A tyrosine on one of the target's helices lies among the contacts of the binder's CDR1 and CDR2, beside a hydrophobic patch and a group of acidic residues. The target is a YopX protein domain-containing protein from Treponema, and the binder is a nanobody (VHH).

Target sequence: MKNFKQYQYRRIMTKENKVADGDYKIEDSVTIRVKNGFLNDTTDEEGNLLPAIETTDGTHIEHWKNGVLHCDNEPAVIDHIDNYEEWWHNGLQVPSKK

Starting nanobody: QWQLVESGGGLVQAGGSLRLSCTASGFTSRVREMGWYRQTAGNEREWVAFINRFRLAEYADSVKGRFTISRDNAKNTVYLQMNSLKPEDTAVYYCAAAVLREGSISDGYDYWGQGTPVTVSS

Predicted complex (target, then binder):
Amino acid sequence: MKNFKQYQYRRIMTKENKVADGDYKIEDSVTIRVKNGFLNDTTDEEGNLLPAIETTDGTHIEHWKNGVLHCDNEPAVIDHIDNYEEWWHNGLQVPSKK
Amino acid sequence: QWQLVESGGGLVQAGGSLRLSCTASGFTSRVREMGWYRQTAGNEREWVAFINRFRLAEYADSVKGRFTISRDNAKNTVYLQMNSLKPEDTAVYYCAAAVLREGSISDGYDYWGQGTPVTVSS
Repeated sequence: MKNFKQYQYRRIMTKENKVADGDYKIEDSVTIRVKNGFLNDTTDEEGNLLPAIETTDGTHIEHWKNGVLHCDNEPAVIDHIDNYEEWWHNGLQVPSKK
Repeated sequence: QWQLVESGGGLVQAGGSLRLSCTASGFTSRVREMGWYRQTAGNEREWVAFINRFRLAEYADSVKGRFTISRDNAKNTVYLQMNSLKPEDTAVYYCAAAVLREGSISDGYDYWGQGTPVTVSS
């Protein structure tokens, strides 16, 4: 797992980022996953989903597909601190299915 | 229409504290991160801090340990707690927001507030 300073978080989040594929742990507080040159959900060796962004304490989770927010049947953004979620399909925000 | 509204500026003695607030409205969920810049007359805006929607924060070296940024995602509001203020912190403080365009962000901030003046007297 690669550690980044917070300053580099903004560079990972751009469309034109050149950060290598991998898992990036920032400030021991959040993990960001890059696959195919983009923010992406990945899977572990057992096939379990790993969100593109998740905080170490589990309070915030984001699902991304090829650099855009996306999740088929669940919210793409889940925040347990503010009890708040967003639904996104292929980079377009959609109404909540709940 | 989008709107960024700052509040909390004013006059304070050196060593004192102020808390700035900035609320974003008219943005749906496109706001990825919010931050603070400051500007003195005749100079470029200087970055102070940012915070993203999962509360990862970063600070300019000149304010580390004295300023704390925080965020309420449900209200699209960012706060800047400024402690141990120095006369050098005197500036107009601007709130800024970066948005998500088609599931990604641009480099830098797209939207700016009108500014809230802070004066720190010696």

Residues are numbered sequentially along each chain, not by an antibody scheme. Nothing here is measured: every structure and outcome is a computed prediction.

## Mutant 1

E102N with S106L gives a better predicted binder than the starting design. N102 only grazes target V68 and G91, as the glutamate does, and L106 brushes target M13 where serine has no steady partner. These faint contacts do not explain the gain. Elsewhere, binder E33 gains packing on target F4 and a hydrogen bond to target Y9, while binder R32 loses its bond to that tyrosine. Both replacements carry forward.

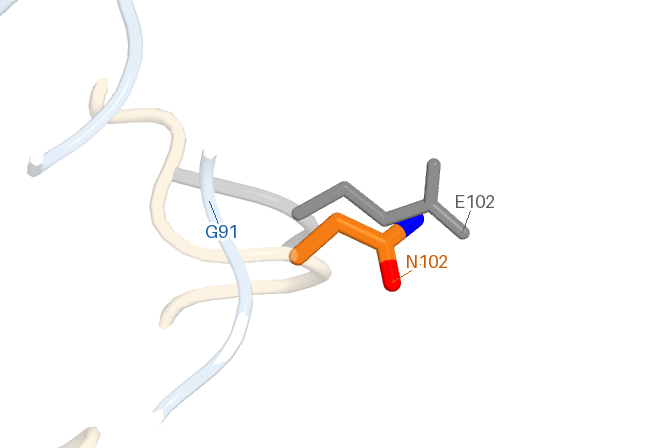
E102N near target G91, with the old side chain gray, the new one orange and the target blue. The close-ups each come from a single predicted structure, whose polar contacts are dashed; some don't hold up in repeat predictions, and the text doesn't count them.

## Mutant 2

With M34I, E58W and I105A, the nanobody is predicted to bind worse than the best design so far. W58 trades a salt bridge to target K2 for contacts with target Q6, Y9, I26 and E27. A105 meets target M13 instead of W64, I34 has no steady contact, and the pose shifts. The new packing may not repay the lost charge pair.

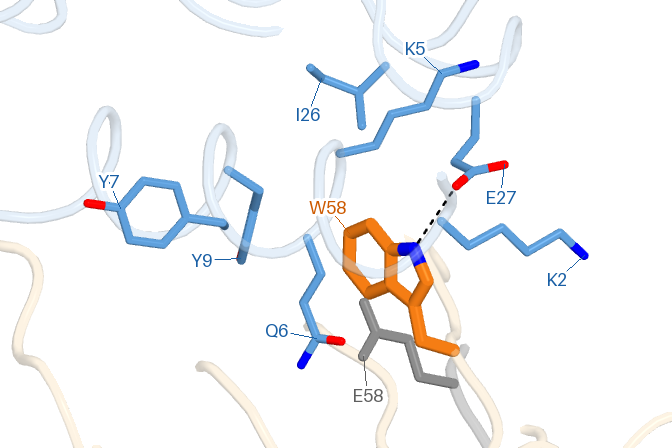
E58W among target K2, Q6, Y9, I26 and E27.

## Mutant 3

R32Y, R55V and D110Y make a far poorer predicted binder. The replacements remove salt bridges from binder R32 to target E62 and from binder R55 to target D79 and D82, and alter a residue that rests on target F4. Losing two positive charges at an acidic surface is a plausible cause, but the mutant cannot be placed reliably, so its contacts are unknown.

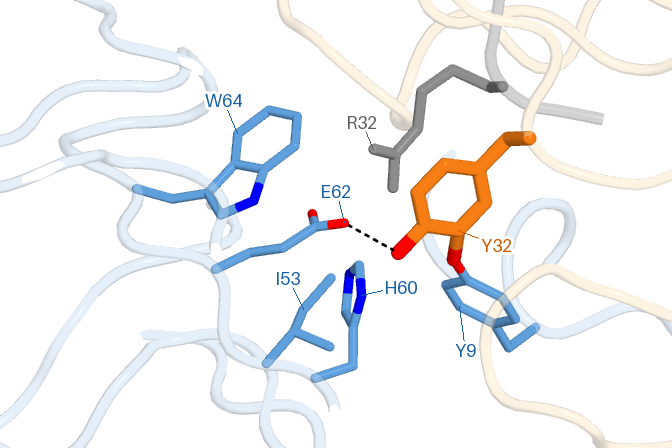
R32Y with target Y9, H60, E62 and W64.

## Mutant 4

The combination of E33W, R53K and F54R is predicted to bind far worse, and no dependable pose emerges. In the best design so far, E33 pairs with target R10, R53 pairs with target E86, and F54 nestles against target Y9, V30, I53 and H60. Putting a charge in that largely hydrophobic pocket probably hurts, though the other replacements may too.

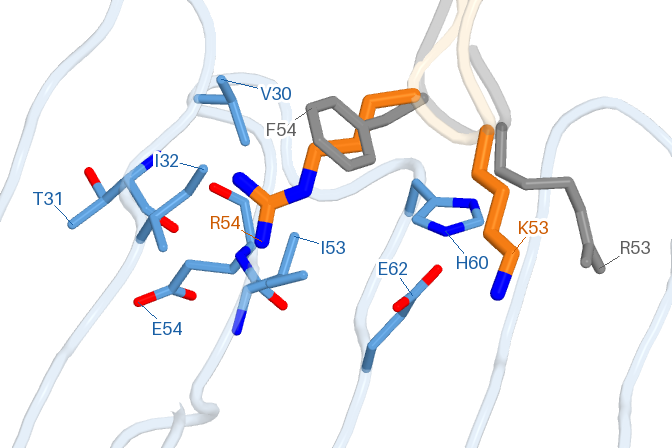
F54R and R53K laid onto the earlier pose, near target V30, I53, H60 and E62.

## Mutant 5

A96L, A97F and L106F yield a poorer predicted binder. F106 finds packing on target T14 and K15, but positions 96 and 97 both lose touch with target F4, as does binder E33. Small residues at the base of CDR3 may leave room for that ring.

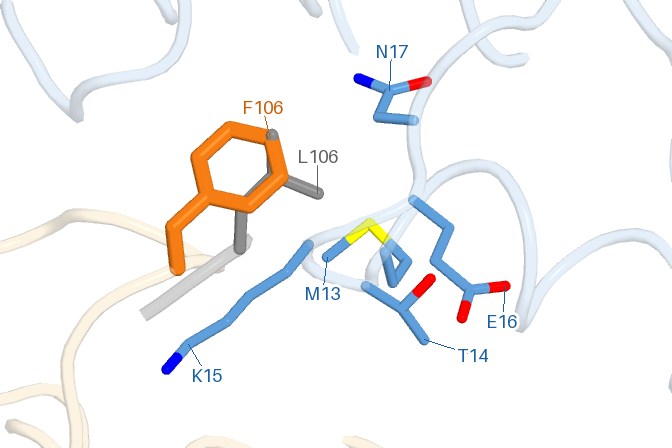
L106F beside target M13, T14 and K15.

## Mutant 6

Pairing F50Y with I105L worsens predicted binding. F50 lies against target K2, N3, F4 and Y7, whereas Y50 merely skims target Q6. L105 keeps target W64 and adds Y9 and M13, so the lost packing at position 50 may outweigh that gain.

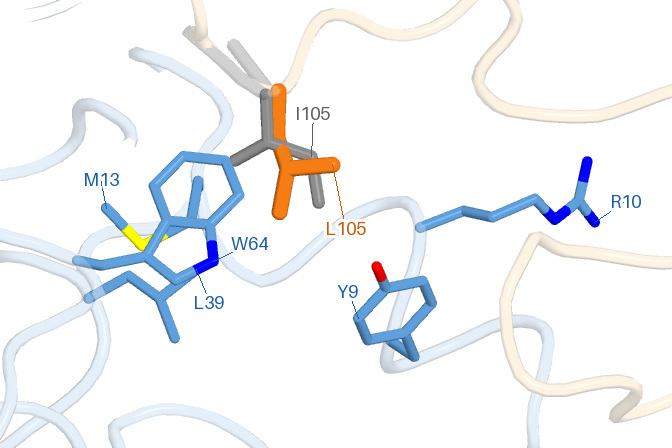
I105L with target Y9, M13 and W64.

## Mutant 7

The F54Y and I105L mutant is a poorer predicted binder. Y54 retains target V30, I53 and H60 but loses Y9, while L105 sits against target L39 and W64. A hydroxyl may suit the pocket badly, although I105L, shared with mutant 6, could contribute to both results.

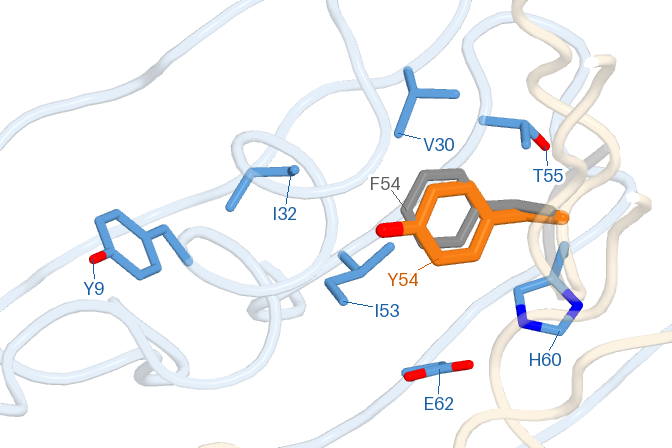
F54Y among target Y9, V30, I53 and H60.

## Mutant 8

With A97I and G103F, predicted binding is worse. G103 makes a backbone hydrogen bond with target L69, which F103 gives up for glancing contacts with target T14, G67 and V68. Position 97 loses its light touch on target F4, and the pose shifts. Glycine may permit a loop shape that a bulky residue resists.

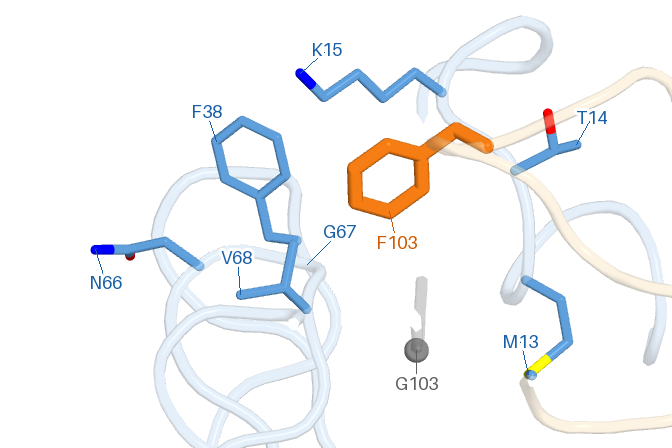
G103F near target T14, G67 and V68, with the old binder laid onto the new pose.

## Mutant 9

A98V, R101Y and N102R produce a poorer predicted binder. V98 loses alanine's packing on target F4, position 101 still has no steady partner, and R102 only brushes target V68, W88, G91 and L92. Salt bridges to target E62 and K2 also disappear, and a new one from binder R30 to target D82 apparently does not compensate.

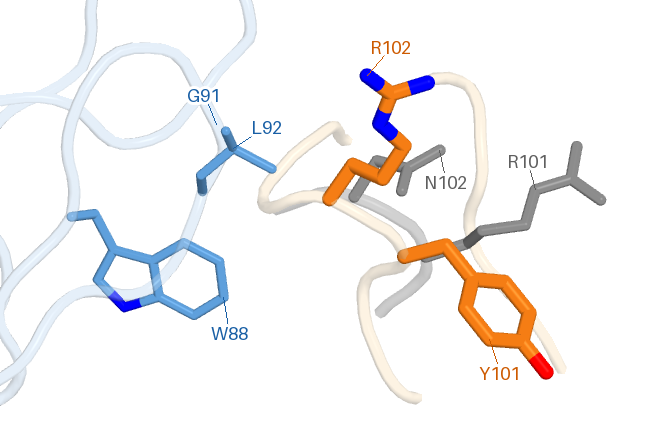
N102R and R101Y with target W88, G91 and L92.

## Mutant 10

Carrying R55N and D110Y, the nanobody is predicted to bind far worse and has no trustworthy pose. Neutral asparagine cannot reproduce arginine's salt bridges to target D79 and D82. This echoes mutant 3, but both also contain D110Y, next to target F4, so the two positions cannot be separated.

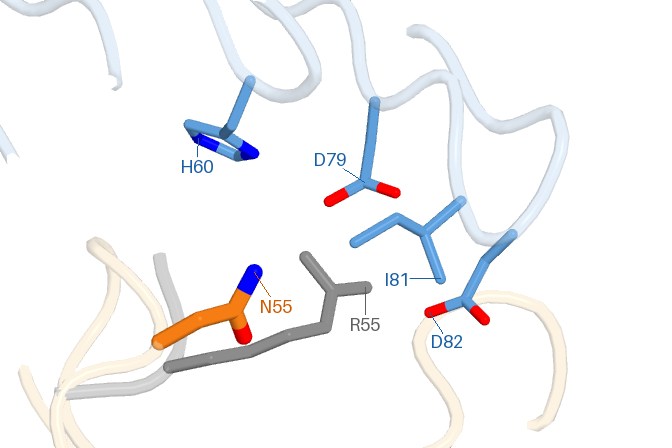
R55N laid onto the earlier pose, beside target D79, I81 and D82.

## Mutant 11

A57K, A98V and D110V make a poorer predicted binder. A98 and D110 both rest on target F4, and neither valine does. K57 comes only faintly into contact with target E27, forming no salt bridge. Loosening around target F4 is a likely cost.

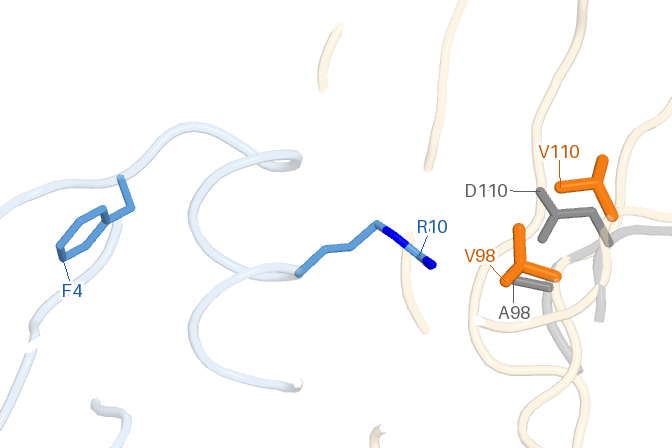
A98V and D110V with target F4 and R10.

## Mutant 12

I105V plus D110E is predicted to bind worse. E110 keeps the packing on target F4 and adds a hydrogen bond to its backbone, but the shorter V105 meets target M13 instead of W64. That exchange may matter, as may the lost packing of binder N73 and A74 on target Y84.

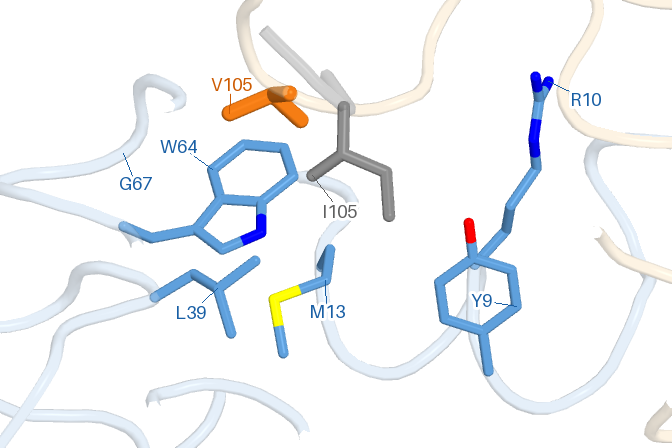
I105V near target M13 and W64.

## Mutant 13

Combining A98V and I105V gives a poorer predicted binder. Position 98 again loses target F4, and position 105 again swaps target W64 for M13. The repeated pattern suggests that valine fits neither place in this pose, though neither replacement is tested alone.

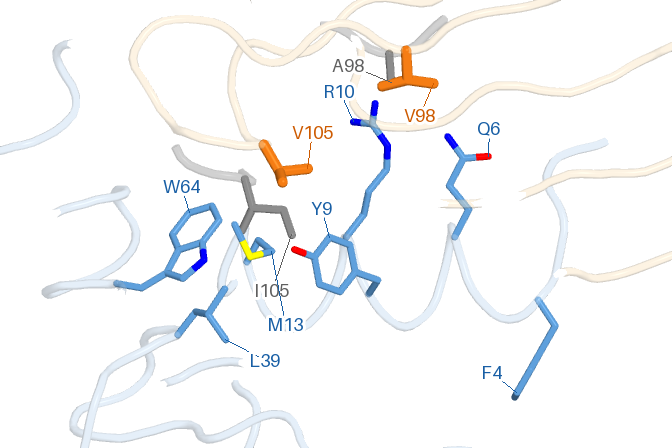
I105V and A98V with target F4, R10, M13 and W64.

## Mutant 14

Predicted binding is worse with R53Q, A97P and I105Y. Q53 hydrogen-bonds to target Y9 but gives up the salt bridge to target E86 and the bond to Y84. In a shifted pose, P97 has no steady contact and Y105 lies on target M13, T14 and K15, away from W64. The lost charge pair is one plausible cause.

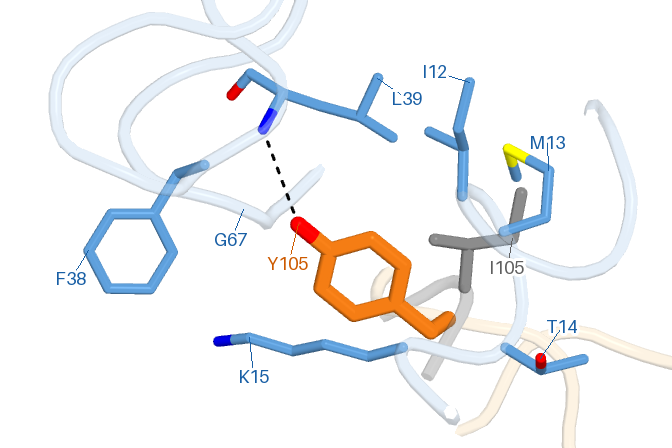
I105Y beside target M13, T14 and K15.

## Mutant 15

R32Y, N52T and L106S make a better predicted binder. Y32 replaces the salt bridge to target E62 with a hydrogen bond and adds packing on target M13 and W64, so tyrosine seems to suit this mixed polar and hydrophobic spot. T52 keeps target Y9 but releases Y7, and the restored S106 makes a backbone hydrogen bond with target R10. The pose shifts, and binder R53 gains target E62 and V77.

No single replacement can take the credit, but R32Y now looks a less likely cause of mutant 3's result. All three carry forward into the new best design so far.

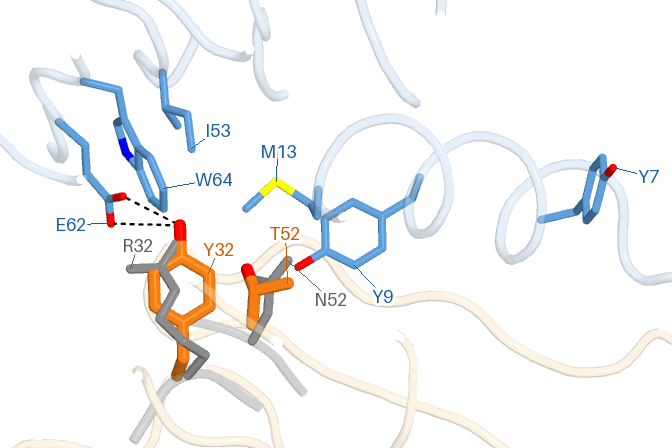
R32Y and N52T with target Y7, Y9, M13, E62 and W64.

## Mutant 16

With R53W and G103M, the design is predicted to bind far worse. W53 leans on target H60 and Y84 but forfeits the salt bridges to target E62 and E86. M103 loses glycine's backbone hydrogen bonds with target L69 and G91, and binder L100 comes off target L69 and W88. Both the missing charge and the disturbed loop probably contribute.

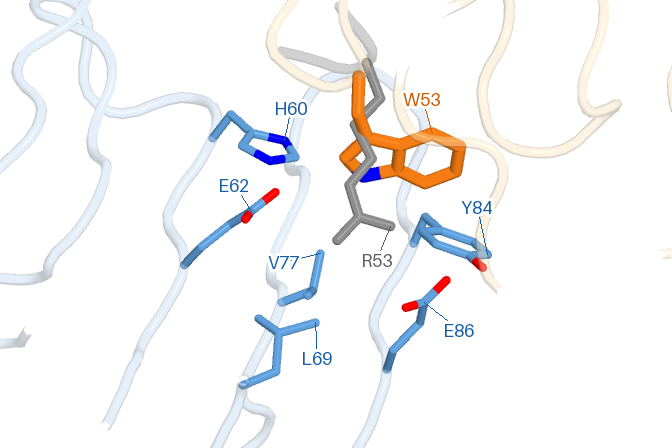
R53W among target H60, E62, Y84 and E86.

## Mutant 17

The S104P and D107G mutant is predicted to bind better. Its direct contacts do not explain why: P104 loses serine's faint contacts, and G107 gives up a backbone hydrogen bond with target R10 and packing on target T14. Proline and glycine may instead reshape CDR3. As the pose shifts, binder R30 gains a salt bridge to target E86 and packing on W88, and binder E33 gains a hydrogen bond to target Q6. Both replacements are kept.

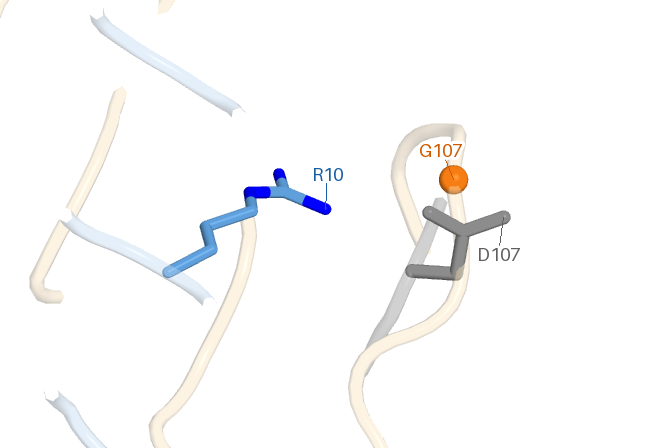
D107G near target R10, with the old binder laid onto the new pose.

## What the predictions favor

Mutant 17 is the best design overall and is predicted to bind far better than the start. It carries R32Y, N52T, E102N, S104P and D107G, with position 106 back to serine.

Final nanobody: QWQLVESGGGLVQAGGSLRLSCTASGFTSRVYEMGWYRQTAGNEREWVAFITRFRLAEYADSVKGRFTISRDNAKNTVYLQMNSLKPEDTAVYYCAAAVLRNGPISGGYDYWGQGTPVTVSS

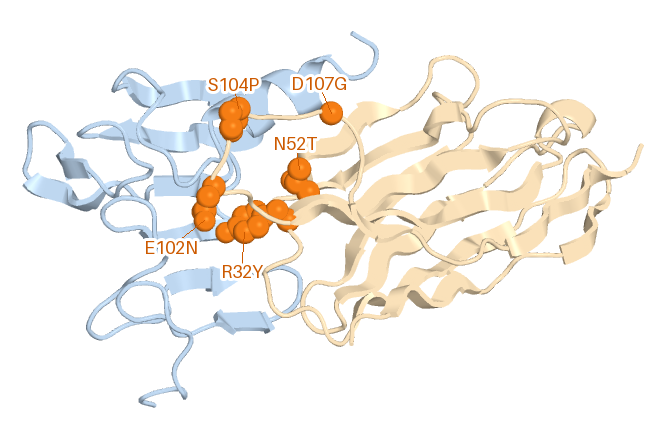
The final complex, with the target pale blue, the binder pale orange and side chains that differ from the start as orange spheres.

Because every mutant combines replacements, preferences at single positions are inferences. The predictions favor arginines facing the target's acidic residues: binder R30 at E62 and E86, R53 at E86, and R55 at D79 and D82. Around target Y9, they favor binder F54 in the hydrophobic pocket, T52 and L56 alongside, and an acidic E33 that also pairs with target R10. Tyrosine at binder position 32 offers both a ring for target M13 and a hydroxyl for target E62.

In CDR3, the favored design sets hydrophobic L100 against target M13 and W64 and keeps I105, which ends up against target R10 and R11. It also has glycine at 103 and 107 and proline at 104, probably for loop shape. The predictions argue against removing the binder's charges at 53 and 55, adding polarity at 50 or 54, enlarging the alanines at 96 to 98, or replacing G103 or I105. Larger side chains often find new contacts here without improving predicted binding.